Engineer: Which surface does this nanobody cover? Its target is a DUF1659 domain-containing protein from Viridibacillus.

Target: MATFNFSNATLRLSFVVGTNDKGEPVEKKKTYNNIKKGVQVESLVTVSNVIAGLTGNTMSKVEFNELQEVLSN

Starting nanobody: EVQLVESGGGLVQPGRSLTLSCAASGFTISGSLLGWYRQAPGKQRELVAAILDLAEIYADSVKGRFTISRDNAKNSIYLQMNSLRPEDTALYYCAIFRRIGPGLGAKDHRVYWGQGTQVTVSS

Folding the sequences together gives this model.
């Protein structure tokens, strides 16, 4: 019998930090580790929005990545 | 009303540890987004760590060395700082983001800051 086992999770925020000479947005990404199993999506939204609001930069994307180990007997 | 009192700062040698504390009064911290920020001279205030629910957020520069925690019974927030470096020298502020609106955005929260506690890492 096979199962998934939580390994770790990350939250990655993308910010627009300027424009280049062609008028295209320049983005930077910040990745946050230490997201625990069972985190609610509302908590991730709140953290992202509040942190982004303090930076003054426009947040273009929020990504949640969860790694799970596949276990078999 | 809402008051935040930081303590635990000081002068320490590189490689040593400090624990910062932030005691909150006039407000129950349970369920709130809680954070630690720092500001070095001539720099903008930056996020060090934040916690909400099961999400713990750390700046890249402190990852693996600092740990944020809370004790709801003592209405207090902590920052354990290990393996301190000279670049960690700053005025450290605790922050509580109190929900004031129905949404999940920054405008739906009011931030309260403490007065700050100085951490100086020098040989």
């Amino acid at each position: 019998m096979a199962t998934f086992n939580f390994s770790n999770a990350t939250l990655r925020l993308s910010f627009v930090v300027g424009t280049n000479d062609k008028g295209e947005p320049v983005e930077k990404k910040k990745t946050y580790n230490n997201i625990k199993k069972g985190v609610q999506v509302e908590s991730l939204v709140t953290v992202s929005n509040v942190i982004a609001g303090l930076t003054g930069n426009t947040m273009s994307k929020v990504e949640f990545n969860e790694l799970q180990e596949v276990l078999s007997n | 009303e809402v008051q935040l009192v930081e303590s635990g700062g000081g002068l320490v040698q590189p490689g040593r540890s400090l624990t910062l504390s932030c005691a909150a009064s006039g407000f129950t911290i349970s369920g709130s987004l809680l954070g630690w920020y720092r500001q070095a001279p001539g720099k903008q205030r930056e996020l060090v760590a934040a916690i909400l629910d099961l999400a713990e957020i750390y700046a890249d520069s402190v990852k693996g060395r600092f740990t944020i925690s809370r004790d709801n019974a003592k209405n207090s927030i902590y920052l354990q700082m290990n393996s301190l470096r000279p670049e960690d020298t700053a005025l450290y502020y605790c922050a509580i983001f109190r929900r004031i609106g129905p949404g999940l955005g920054a405008k739906d929260h009011r931030v309260y800051w403490g007065q700050g506690t100085q951490v100086t890492v020098s040989s």

Analyst: It covers a largely hydrophobic helix face, from target Glu42 to Leu54, and the neighbouring strand and loop. Numbering runs sequentially along each chain, not by an antibody scheme. All structures and outcomes here are computed, not measured.

Engineer: A quick check on binder Tyr58→Ile: gain, loss, or wash?

Analyst: A predicted gain, so this becomes the reference, the best design so far, on which the next step builds. This CDR2 position still touches target Asn34 and adds a backbone hydrogen bond with Asn33. Binder Glu56 also pairs with the backbone of target Ile35, though binder Asp53 loses its hydrogen bonds. Isoleucine's beta-branched side chain may encourage the extended shape that strand pairing needs.

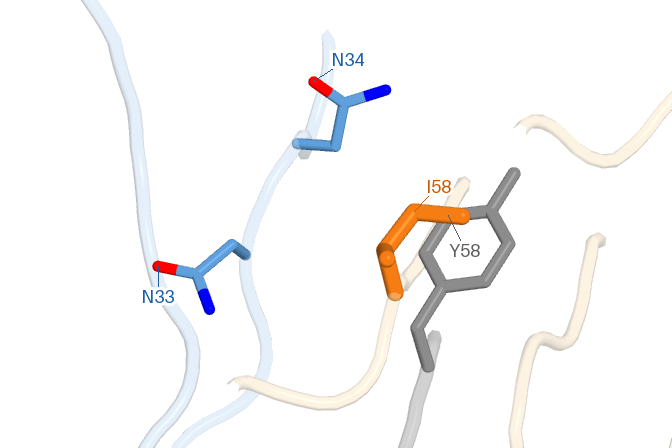
Tyr58→Ile beside target Asn33 and Asn34, with the old side chain gray, the new one orange and target residues blue. These views use one predicted model apiece and draw its polar contacts as dashes; only those that persist from model to model count as bonds in the text.

Engineer: Say whether Leu33→Met hurts or helps binding.

Analyst: It helps in the prediction, and the mutation is kept. Both side chains at this CDR1 position rest on target Val47 and Val50, while binder Ile58 gains another hydrogen bond to target Asn33. Flexible methionine may fit the helix better, but its unchanged partners leave the cause unclear.

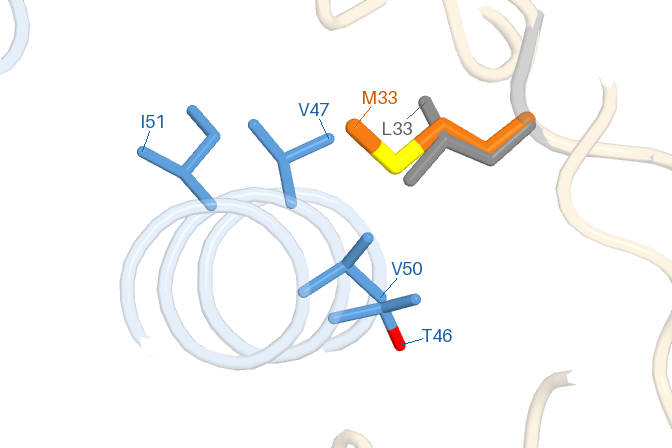
Leu33→Met with target Thr46, Val47, Val50 and Ile51.

Engineer: Does binder Leu54→Gly improve or worsen binding?

Analyst: It greatly worsens predicted binding. Leucine lies against the target loop at Lys36, Gly38 and Val39, and forms a backbone hydrogen bond with Lys36. The glycine variant cannot be placed reliably. Removing the side chain probably costs packing and loosens CDR2.

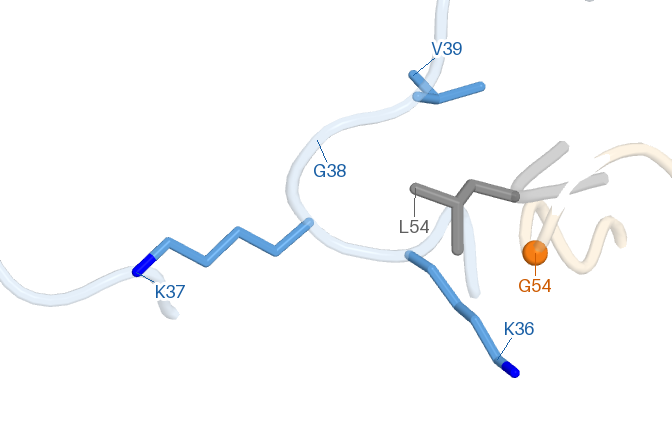
Binder Leu54→Gly by the target loop from Lys36 to Val39.

Engineer: True or false: compared with the reference, Ala106→Asn changes binding very little.

Analyst: False; modelled binding deteriorates. This CDR3 alanine only grazes target Asn49, Val50 and Gly53, whereas asparagine presses on Gly53. A larger polar group may be awkward so close to the helix.

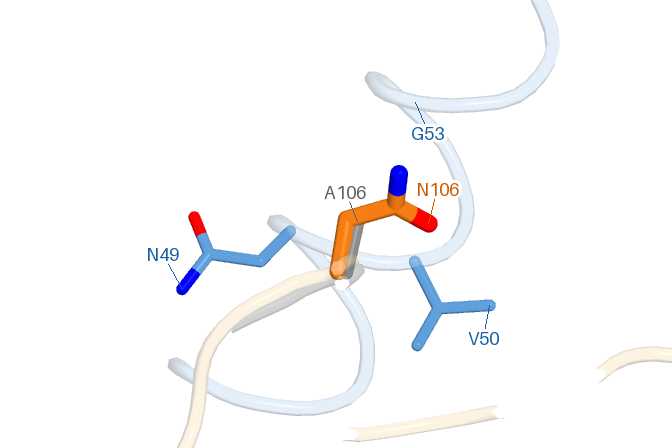
Ala106→Asn near target Asn49, Val50 and Gly53.

Engineer: Does the Ala55→Phe variant bind less well than the reference?

Analyst: Yes, far less well, by prediction. Alanine touches target Ser43, while phenylalanine reaches Leu11, Ile35, Val39, Leu44 and Val47. Those are suitable hydrophobic partners, but binder Leu54 loses its backbone bond to target Lys36 and much of its packing. The added bulk seems to displace its neighbour.

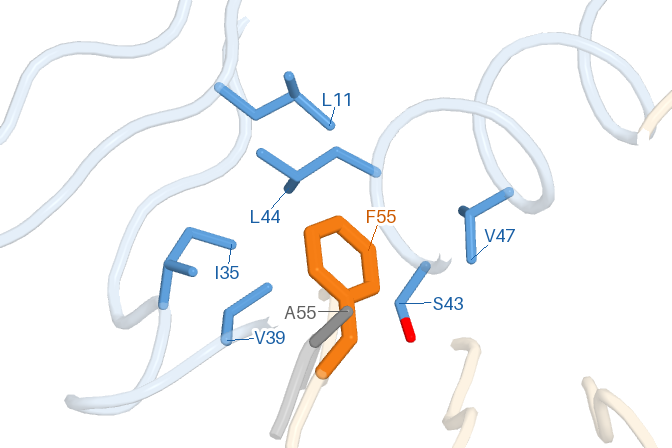
Ala55→Phe among target Leu11, Ile35, Val39, Ser43, Leu44 and Val47.

Engineer: Is binding lost with Ile57→Leu?

Analyst: No, a large gain is predicted, and this is the new reference. Isoleucine contacts target Tyr32 and Ile35; leucine keeps both and adds Leu11 and Val47. Binder Glu56 also gains a hydrogen bond to target Asn34. Branching one carbon farther out probably lets the same volume settle better between the target's strands and helix.

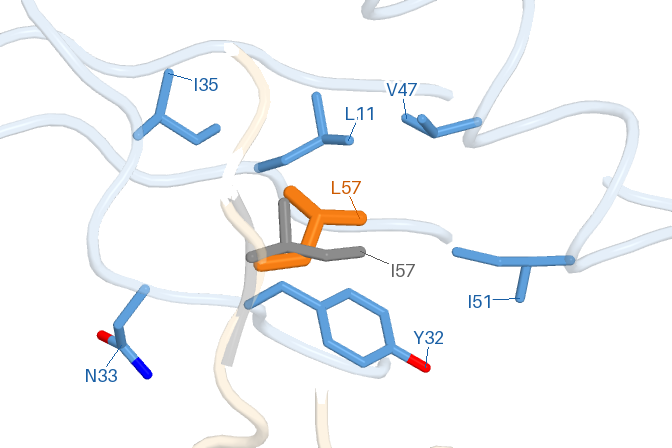
Ile57→Leu among target Leu11, Tyr32, Ile35 and Val47.

Engineer: Binder Leu54→Phe: gain, loss, or wash?

Analyst: A large predicted loss. No dependable arrangement of the complex emerges, so the new contacts are unknown. Since glycine also fares badly, the target loop around Gly38 and Val39 appears to prefer leucine's size and shape.

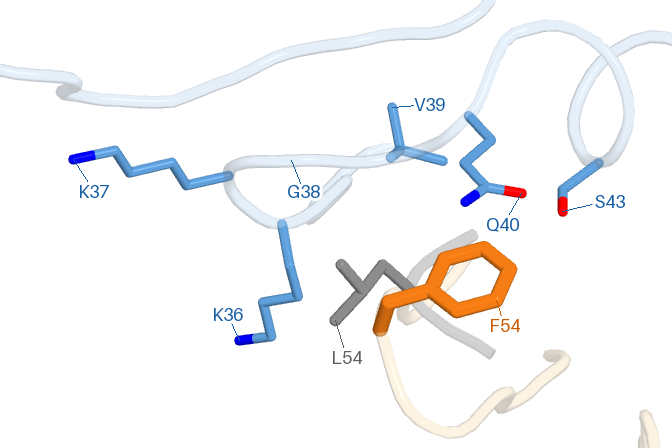
Binder Leu54→Phe near target Lys36, Gly38, Val39 and Ser43.

Engineer: Tell me whether Phe97→Tyr hurts or helps.

Analyst: It hurts computed binding badly. This CDR3 phenylalanine covers target Val50 and Leu54, whereas tyrosine sits on Thr46, Val47 and Val50. Binder Met33 changes partners too, and binder Leu52 leaves target Ser43 and Thr46. The hydroxyl may be hard to bury on this nonpolar patch.

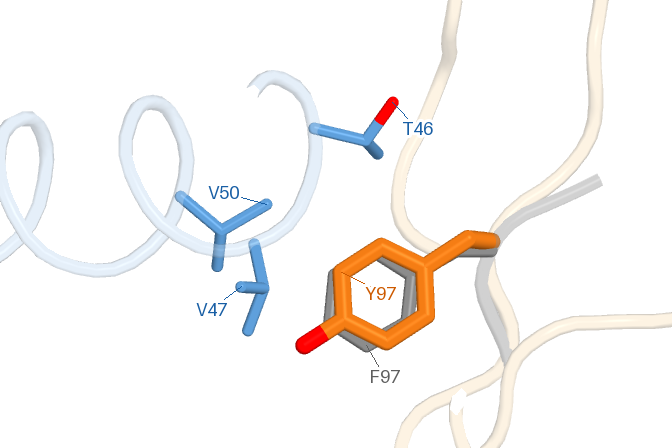
Phe97→Tyr with target Thr46, Val47 and Val50, the old binder overlaid on the new pose.

Engineer: Can you tell me whether Ala55→Val improves or worsens binding?

Analyst: It is expected to worsen it sharply. Valine keeps target Ser43 and adds Val39, Leu44 and Val47. However, binder Ala59 leaves target Tyr32, and binder Asp60 loses its backbone bond with target Thr31. As with phenylalanine, filling more space here seems to disturb backbone pairing elsewhere.

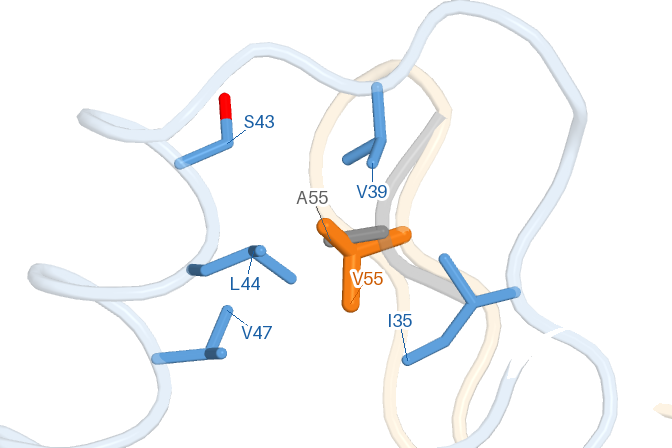
Ala55→Val beside target Val39, Ser43, Leu44 and Val47.

Engineer: True or false: Leu52→His makes little difference to binding.

Analyst: False; predicted binding falls steeply. This CDR2 leucine lies along the target helix on Ser43, Thr46 and Val47. Histidine yields no trustworthy placement, perhaps because a flat, polar ring cannot reproduce that aliphatic fit.

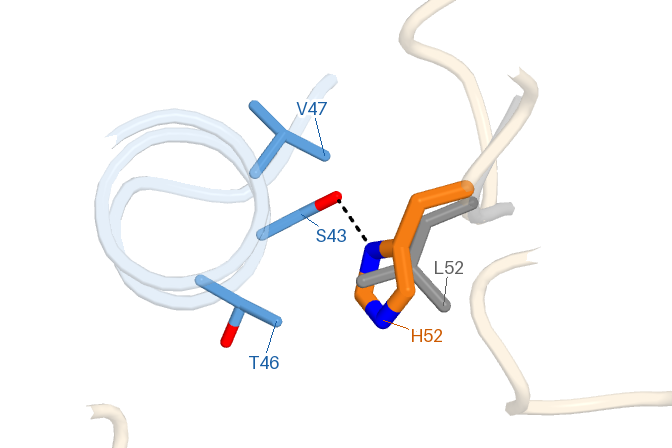
Leu52→His with target Ser43, Thr46 and Val47.

Engineer: Does the Ile58→Thr variant bind less well than the reference?

Analyst: No, about as well in the prediction, and the reference keeps isoleucine. Both residues make the same hydrogen bonds to target Asn33 through their backbone. Both are also beta-branched, which suggests that backbone shape matters more here than hydrophobicity.

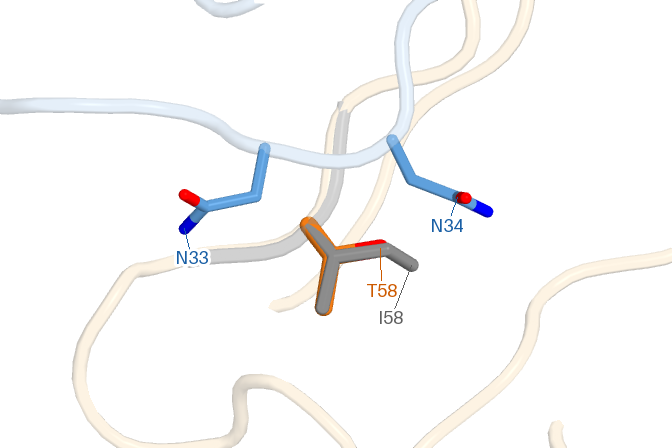
Ile58→Thr beside target Asn33 and Asn34.

Engineer: Is binding lost with Glu56→Arg?

Analyst: Yes, modelled binding declines severely. Glutamate hydrogen-bonds to target Asn34, pairs with the Ile35 backbone and lies against Lys36. With arginine, the binder's position is uncertain. Reversing a negative charge beside that lysine plausibly turns attraction into repulsion.

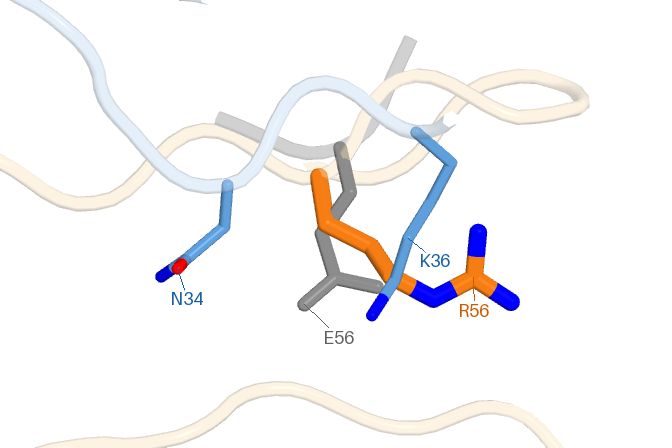
Glu56→Arg near target Asn34 and Lys36.

Engineer: A quick check on Leu57→Val: gain, loss, or wash?

Analyst: A predicted loss. Valine retains target Tyr32, Ile35 and Val47 but misses Leu11, and binder Ala59 comes off target Tyr32. Isoleucine also misses Leu11, so reach probably explains part of leucine's advantage.

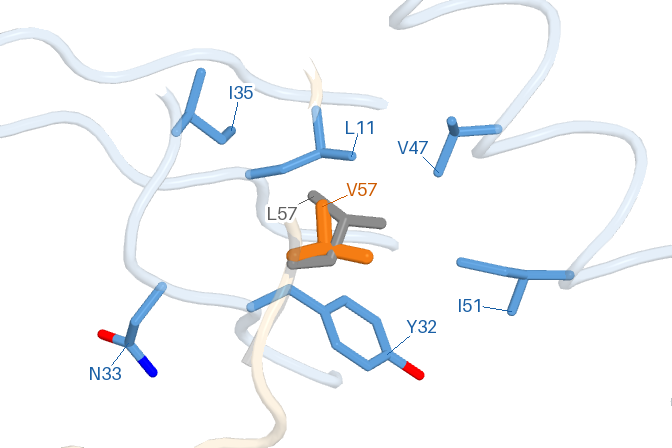
Leu57→Val with target Leu11, Tyr32, Ile35 and Val47.

Engineer: Say whether Phe97→Val hurts or helps.

Analyst: It hurts predicted binding greatly. Valine still touches target Val50 but no longer target Leu54. A new contact between binder His109 and target Thr46 apparently cannot compensate. Valine looks too short to span this patch.

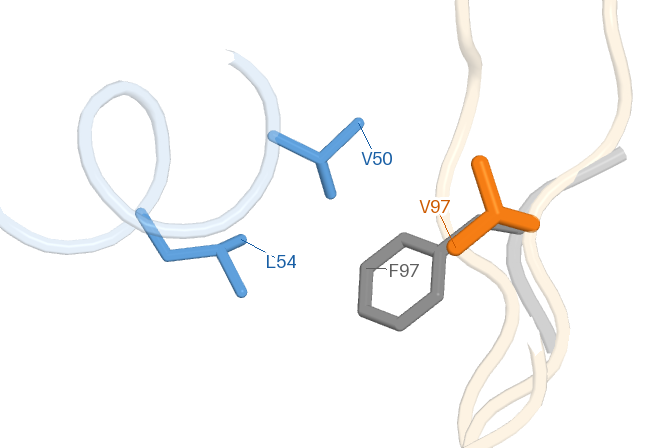
Phe97→Val with target Val50 and Leu54.

Engineer: Does Leu57→Phe improve or worsen binding?

Analyst: It worsens computed binding by a wide margin. The ring keeps all of leucine's partners and adds target Leu44, but binder Leu54 loses its backbone bond to target Lys36 and its packing on Lys36 and Gly38. As in the Ala55→Phe step, overfilling seems to lever CDR2 off the target loop.

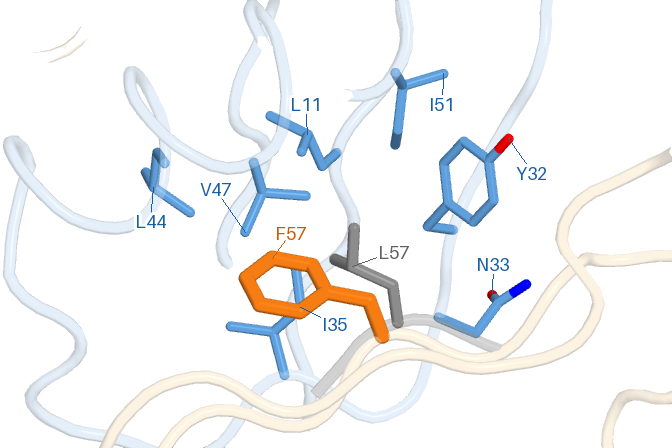
Leu57→Phe among target Leu11, Tyr32, Ile35, Leu44 and Val47.

Engineer: True or false: Phe97→Met leaves binding close to the reference.

Analyst: False; binding is predicted to weaken. Methionine keeps target Val50 but trades target Leu54 for Val47. The binder shifts, and its Met33 slides from target Val47 and Val50 to Ser43 and Thr46. Every replacement tried for Phe97 gives up target Leu54, suggesting that this contact helps position the binder.

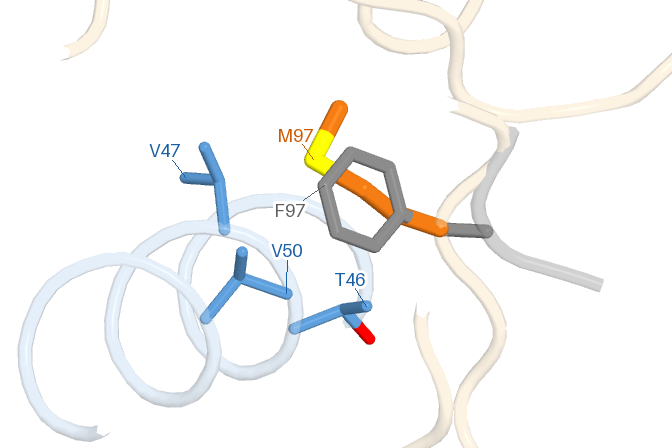
Phe97→Met with target Thr46, Val47 and Val50, the old binder overlaid on the new pose.

Engineer: Which design comes out best overall?

Analyst: The one carrying Tyr58→Ile, Leu33→Met and Ile57→Leu. It is predicted to bind far better than the start, with a confidently modelled interface.

Its sequence: EVQLVESGGGLVQPGRSLTLSCAASGFTISGSMLGWYRQAPGKQRELVAAILDLAELIADSVKGRFTISRDNAKNSIYLQMNSLRPEDTALYYCAIFRRIGPGLGAKDHRVYWGQGTQVTVSS

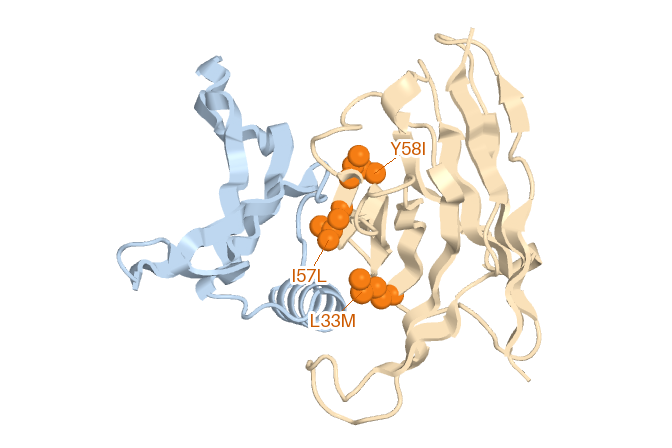
The final complex, with the target pale blue, the binder pale orange and side chains that differ from the start as orange spheres.

Engineer: So what does this target want from a binder?

Analyst: The predictions favor hydrophobic cover for its helix: binder Met33 on target Val47, Val50 and Ile51, binder Leu52 on target Ser43, Thr46 and Val47, and binder Phe97 across target Val50 and Leu54.

Along the target's strand and loop, they favor backbone pairing through binder positions 54, 56, 58 and 60. That goes with leucine at 54, glutamate at 56 and beta-branched isoleucine or threonine at 58. Between those, binder position 55 does best as a small alanine, and 57 as a leucine that reaches target Leu11 without apparent crowding.

On the binder, they disfavor extra bulk at 55, glycine or phenylalanine at 54, valine or phenylalanine at 57, arginine at 56, polar replacements at 52 and 106, and changes at 97 that abandon target Leu54. Extra hydrophobic contact appears worthwhile only when the backbone pairing survives.